A nanobody against a DUF4397 protein, one substitution at a time

The surface this nanobody covers is a stretch of beta strands and their neighboring loops, where leucines and aromatic rings lie beside a polar edge of histidine, aspartates and asparagines. It belongs to a DUF4397 domain-containing protein from Bacteroidota. All structures and outcomes here are computed, not measured in experiments.

Target: MININVGIYGGKAPIPVKVHIDNLDNNNDLYFSRTSSFNETYTLPAGRYSILVAGMNPEDGYTNISVSGNFREEPLPEASFTRKTPSYAVFFYIEV

Starting nanobody: EVQLVESGGGLVQAGGSLRLSCVASGIIDGLLAMAWYRQPPGNERDWVATITKSFTFYADSVKGRFTVSRDNAKNTLYLQMNSLEPEDTATYYCWDYLRQIWGQGTLVTVSS

Backbone model:
């Protein structure tokens, strides 16, 4: 099981936060969006995954994005990001 | 050691087109997620486009005008830029999300 935590600060995000989870061992990819901060758990079969989280900050705001869970290896490049730019995209490689 | 080398920048008139390339060299176990960023003179680097295994994403300012693509056999990332405007003037960088490395950049100048 893995957890994705997105914390949006400084107002309402102008567009929904988009999440793309690519299964690197097959084509069972997931994508979804959320209109506000979320902290959610996902049951992923054992395998290799890439996760992209993209969105826009509220004016003068920022967003924290992190992953956690029972990984076989540490998430790459990091487990957590903070983004203060108007638009952002962050990436995680994980092994479950 | 992996390196990213951009090319294809230059001077172009407004309304014109350019195609940028970013070649990844060294020992590479594949490209997962890559992006183009640009840095206008005197400004911070701005995100332009991202390509993953399954998806492409674009900043609103370039949507419909720019197309990101890649050739995995050549470990090369492309940015096709159409309908260029003076505000597209910037140094363009490719970014490897997994390895957290930048290329050296290629300058695009759009004249009016």
């Amino acid at each position: 099981m893995i957890n994705i935590n997105v914390g949006i600060y400084g107002g309402k995000a102008p567009i929904p936060v988009k999440v793309h989870i690519d299964n690197l061992d097959n084509n069972n990819d997931l994508y979804f969006s959320r209109t506000s901060s979320f902290n959610e758990t996902y049951t992923l079969p054992a395998g290799r995954y890439s996760i992209l989280v993209a969105g826009m900050n509220p004016e003068d705001g920022y967003t924290n994005i992190s992953v956690s869970g029972n990984f076989r290896e540490e998430p790459l490049p990091e487990a957590s990001f903070t983004r203060k730019t108007p638009s952002y995209a962050v990436f995680f490689y994980i092994e479950v | 050691e992996v390196q990213l080398v951009e090319s294809g920048g230059g001077l172009v008139q407004a309304g014109g087109s350019l195609r940028l390339s970013c070649v990844a060299s060294g020992i590479i176990d594949g490209l997962l997620a890559m992006a183009w960023y640009r840095q206008p003179p005197g400004n911070e680097r701005d995100w332009v486009a991202t390509i993953t295994k399954s998806f492409t994403f674009y900043a609103d300012s370039v949507k419909g005008r720019f197309t990101v693509s890649r050739d995995n056999a050549k470990n090369t990332l492309y940015l096709q830029m159409n309908s260029l405007e003076p505000e597209d003037t910037a140094t363009y960088y490719c970014w490897d999300y997994l390895r957290q490395i930048w290329g050296q950049g290629t300058l695009v100048t759009v004249s009016s």

Numbering is sequential along each chain, not an antibody scheme. Each trial makes a substitution in the running best and is compared with it.

What's Y97W, in the binder's CDR3, likely to do to binding? Result: likely diminish it greatly. The tyrosine rests against target A89 and F91, whereas the tryptophan variant has no reliable placement, leaving no contacts to explain the loss.

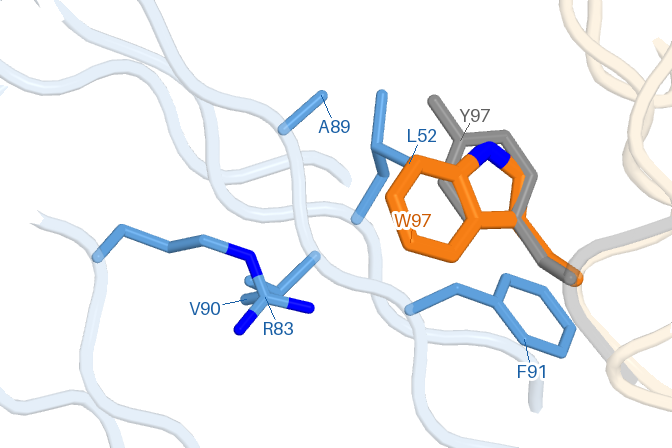
Y97W overlaid on the earlier pose near target A89 and F91, with the old side chain gray, the new one orange and target residues blue. Each close-up shows one of several predicted models, with close polar atoms joined by dashes; the text counts only contacts that most of the models share.

Does Y97V compromise recognition of the target? Result: yes, predicted recognition suffers badly. Valine might not reach A89 and F91 as tyrosine does, but this complex is also too uncertain to interpret.

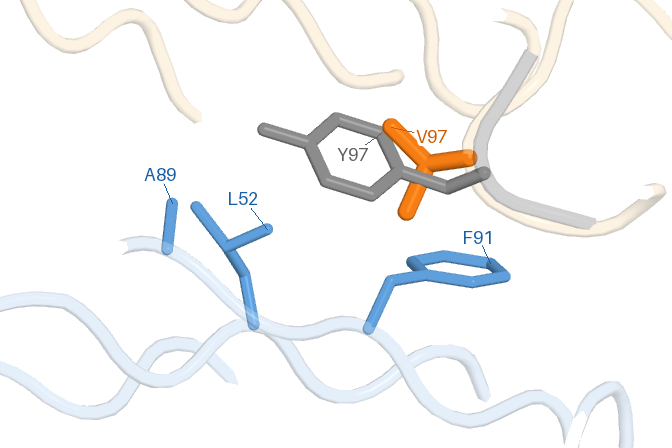
Y97V overlaid on the earlier pose near target L52, A89 and F91.

If L32F went into CDR1, would the complex be more or less stable? Result: less stable, by prediction. Leucine nestles among target L24, F91 and Y93, while phenylalanine keeps only L24. The rigid ring probably fits this hydrophobic cluster less well.

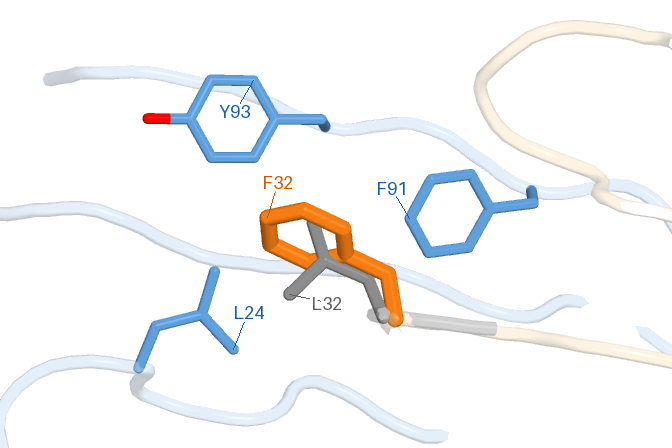
L32F beside target L24, F91 and Y93.

Does the T52F variant, altered in CDR2, hold the target more tightly? Result: seemingly not; its modelled grip loosens. Threonine touches target L52. The ring instead reaches target L24, S50 and F91, and the binder shifts, separating its L32 from F91 and its Y97 from A89. Crowding is a plausible cause.

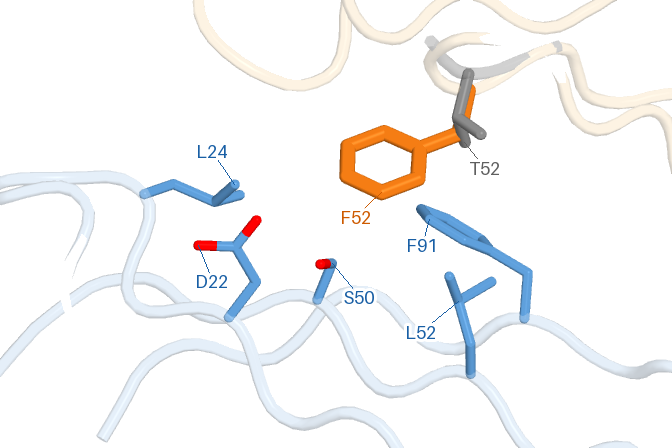
T52F near target L24, S50, L52 and F91, with the old binder overlaid on the new pose.

What's A33Y, in CDR1, likely to do to binding? Result: likely diminish it sharply. Tyrosine keeps alanine's contact with target F91, adds L24 and hydrogen-bonds to D22. But the binder moves, and its L32, Y97 and L98 lose target F91, A89 and L76 respectively. There appears to be too little room for a large ring.

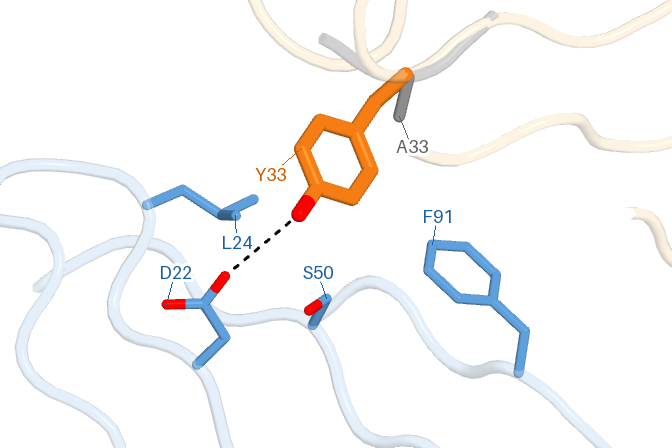
A33Y near target D22, L24 and F91, with the old binder overlaid on the new pose.

Does F57P, in CDR2, compromise recognition? Result: no, predicted recognition improves, and this becomes the running best. Proline gives up phenylalanine's contact with target H20 but keeps L52. Binder W47 gains target Y88, while Y97 loses A89. A compact, rigid nonpolar residue may seat this region better.

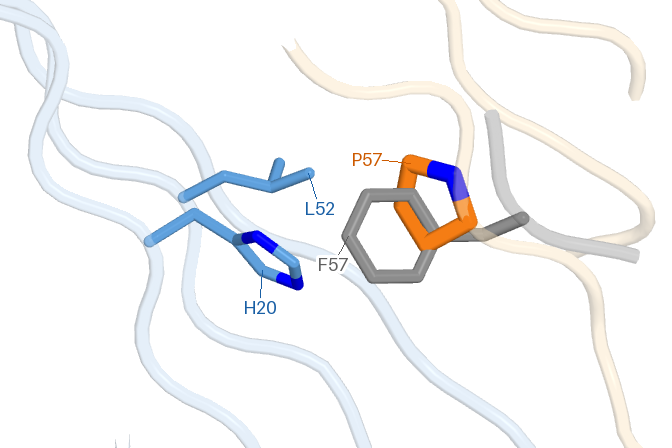
F57P beside target H20 and L52.

If A33P went in, would the complex be more or less stable? Result: about equally stable in the model, so alanine stays. Proline touches target F91 just as alanine does, and binder Y97 regains A89. Unlike tyrosine, proline seems small enough for this spot.

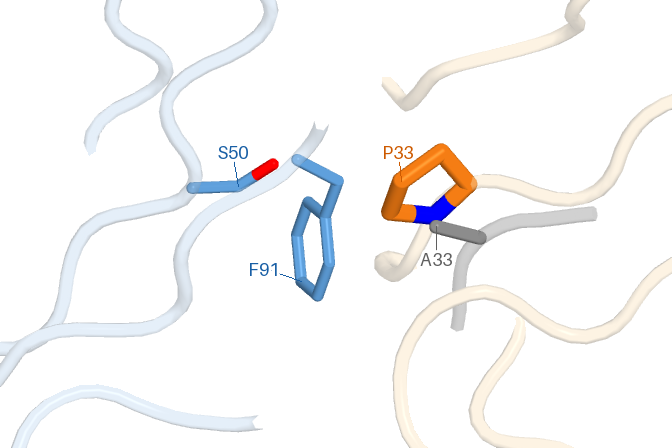
A33P beside target S50 and F91.

Does the Y97I variant hold the target more tightly? Result: seemingly not; its predicted grip is far looser. In the running best, tyrosine lies against target V90 and F91. With isoleucine no dependable pose emerges, so hydrophobic character alone does not seem sufficient here.

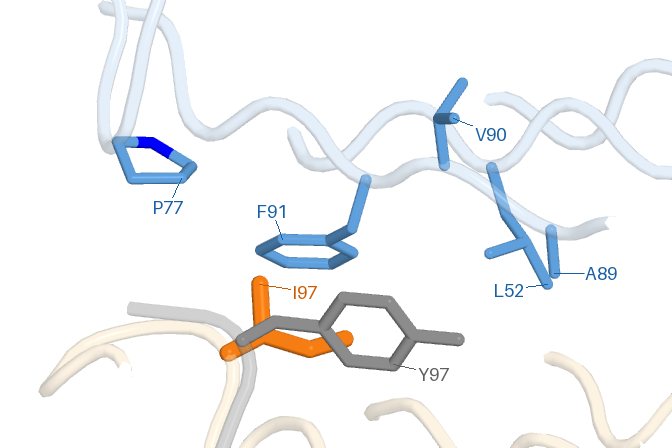
Y97I overlaid on the earlier pose near target A89, V90 and F91.

What's T52F likely to do now that the binder carries P57? Result: likely diminish binding greatly. Threonine contacts target F91 in this background, and the phenylalanine variant cannot be placed with confidence. Both attempts suggest that this position has little room for bulk.

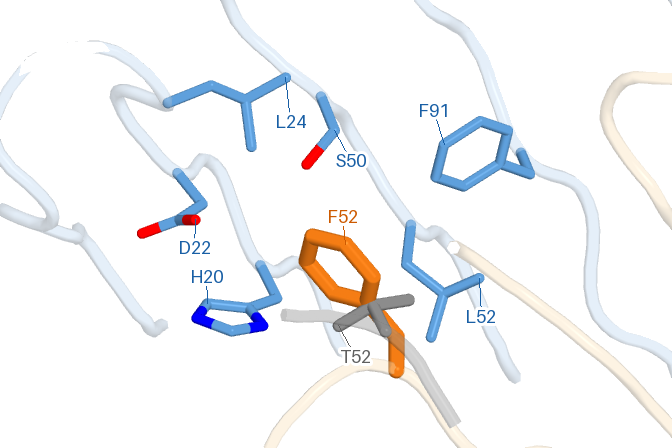
T52F near target L24, L52 and F91.

Does Y97E compromise recognition? Result: no, predicted recognition improves, and E97 joins P57 in the running best. Glutamate loses target V90 but still touches F91. Elsewhere, binder L32 gains target Y93, binder S54 hydrogen-bonds to H20, and binder F55 gains target A54. The benefit may lie in these neighbors, since glutamate's own contacts do not explain why it outperforms the more hydrophobic options.

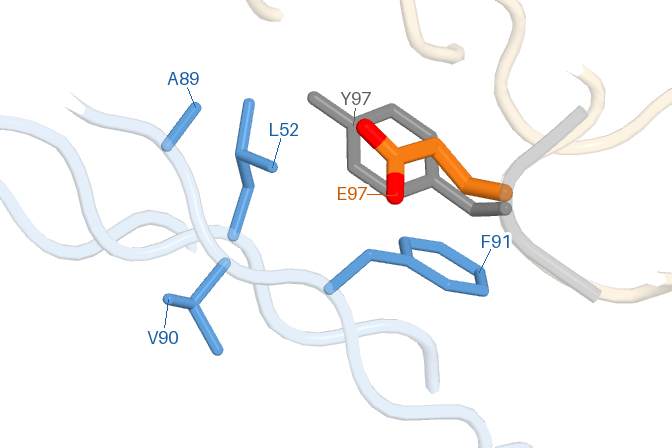
Y97E beside target A89, V90 and F91.

If P57N went in, would the complex be more or less stable? Result: much less stable, by prediction. Asparagine trades proline's packing against target L52 and A54 for a hydrogen bond to H20. Binder S54 loses its own bond to H20, and K53 and F55 lose packing against target D22 and K18 respectively. New contacts elsewhere apparently cannot compensate.

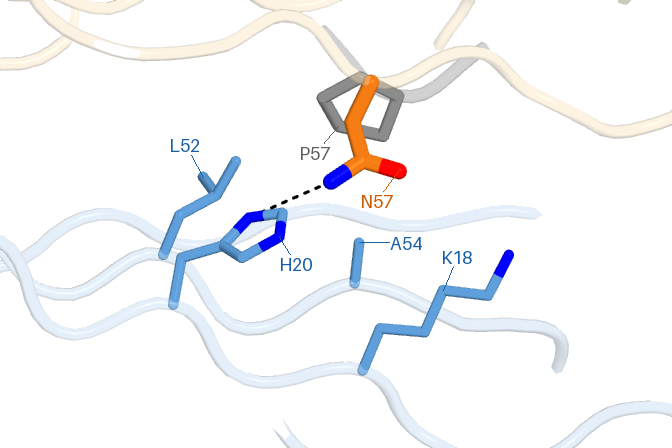
P57N near target H20, L52 and A54.

Does the S54A variant, changed in CDR2, hold on more tightly? Result: seemingly not; its modelled grip loosens greatly. Serine hydrogen-bonds to target H20 and D22, while alanine merely grazes D29. Binder K53 also loses its salt bridge to D29 and its bond to the N23 backbone. The hydroxyl probably anchors this whole polar network.

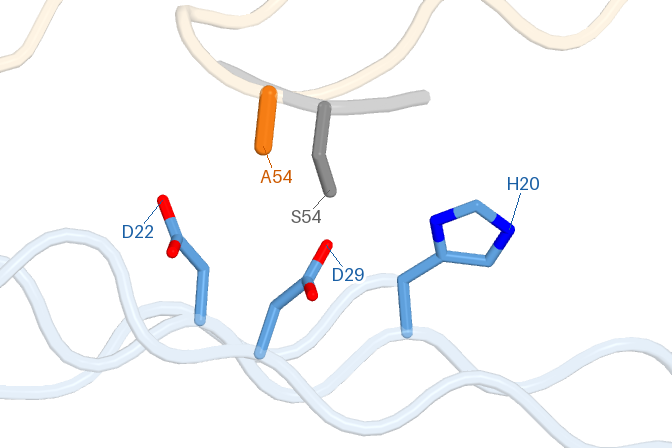
S54A near target H20, D22 and D29.

What's P57G likely to do to binding? Result: likely diminish it. Glycine has no side chain to cover target L52 and A54 and makes no lasting contact. Binder T50 also loses target L52, and framework D60 loses its backbone bond to target S87. Lost packing and added flexibility may both contribute.

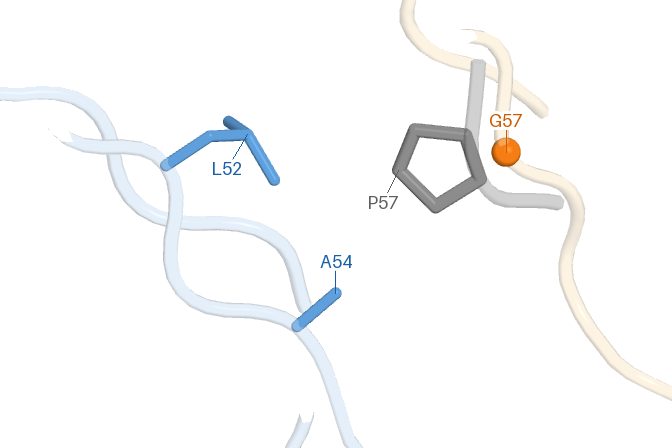
P57G beside target L52 and A54.

Does T50A, in CDR2, compromise recognition? Result: yes, severely, according to the prediction. Threonine sits against target L52, whereas alanine touches F91. Binder L32 loses F91 and Y93, and binder S54 gains target Y31 but loses its backbone bond to D22. Threonine may keep the hydrophobic and polar patches aligned.

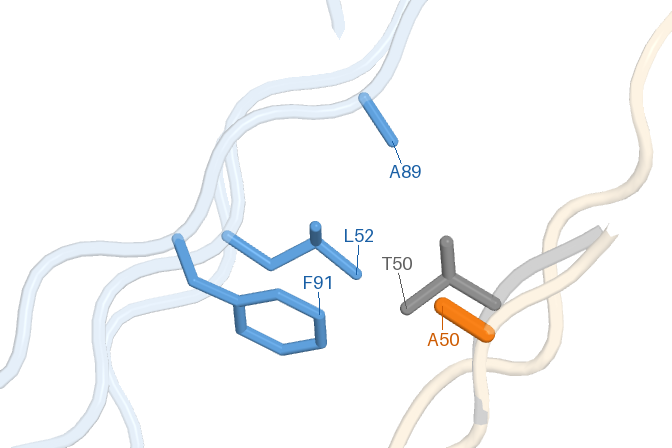
T50A near target L52, A89 and F91.

If F55D went into CDR2, would the complex be more or less stable? Result: far less stable in the model. Phenylalanine spans target K18, H20, L52 and A54. Aspartate keeps only K18, forming a salt bridge, and the binder adopts a different pose. The charge pair seems a poor exchange for broad packing.

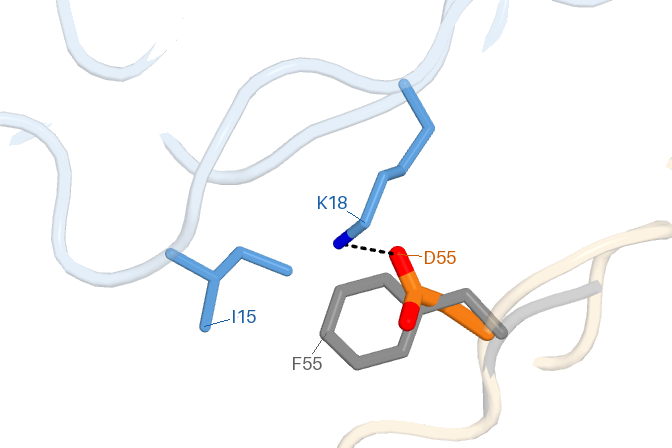
F55D near target I15 and K18, with the old binder overlaid on the new pose.

Does the F55K variant hold on more tightly? Result: seemingly not; its predicted grip stays similar, so phenylalanine remains. Lysine keeps target H20 and reaches Y31, leaving K18, L52 and A54. Binder S54 loses its bond to H20, while framework D46 and W47 gain contacts. Lysine's long carbon chain may supply packing that aspartate cannot.

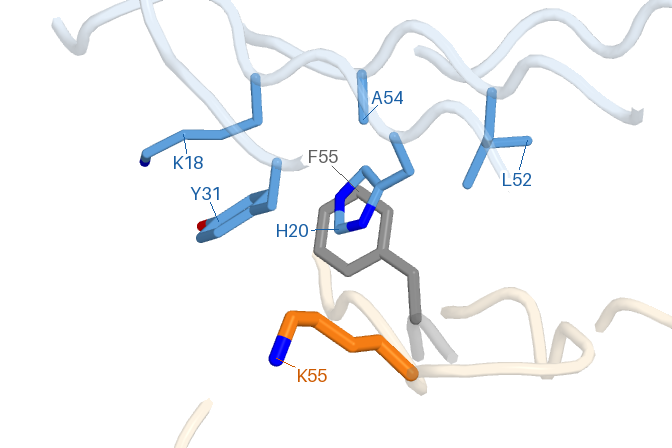
F55K near target K18, H20, Y31, L52 and A54.

The best design overall carries F57P+Y97E. It has a confidently modelled interface and is predicted to bind far better than the starting nanobody.

Final nanobody: EVQLVESGGGLVQAGGSLRLSCVASGIIDGLLAMAWYRQPPGNERDWVATITKSFTPYADSVKGRFTVSRDNAKNTLYLQMNSLEPEDTATYYCWDELRQIWGQGTLVTVSS

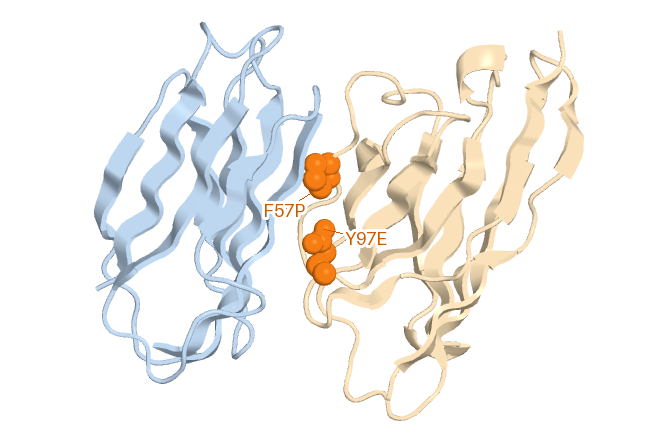
The final complex, with the target pale blue, the binder pale orange and the substituted side chains as orange spheres.

So what does this target want? The predictions favor close-fitting, modestly sized side chains over its hydrophobic center. That means leucine at binder position 32 against target L24, F91 and Y93, alanine or proline at 33, and threonines at 50 and 52 beside target L52. Proline is the favored option at 57, and position 55 seems to need a side chain with reach, either phenylalanine or lysine.

At the polar edge, the predictions favor the hydroxyl of binder S54 facing target H20 and D22, with binder K53 paired to D29. Glutamate does best at 97, for reasons that remain unclear. Binder W47, D60, L98 and Q100 complete the footprint, though they, like K53, were never varied.

The substitutions to avoid, by these predictions, are aromatic rings at binder positions 32, 33 and 52, alanine at 50 or 54, aspartate at 55, asparagine or glycine at 57, and tryptophan, valine or isoleucine at 97. A new hydrogen bond or salt bridge appears to be worth little here if it disturbs the surrounding fit.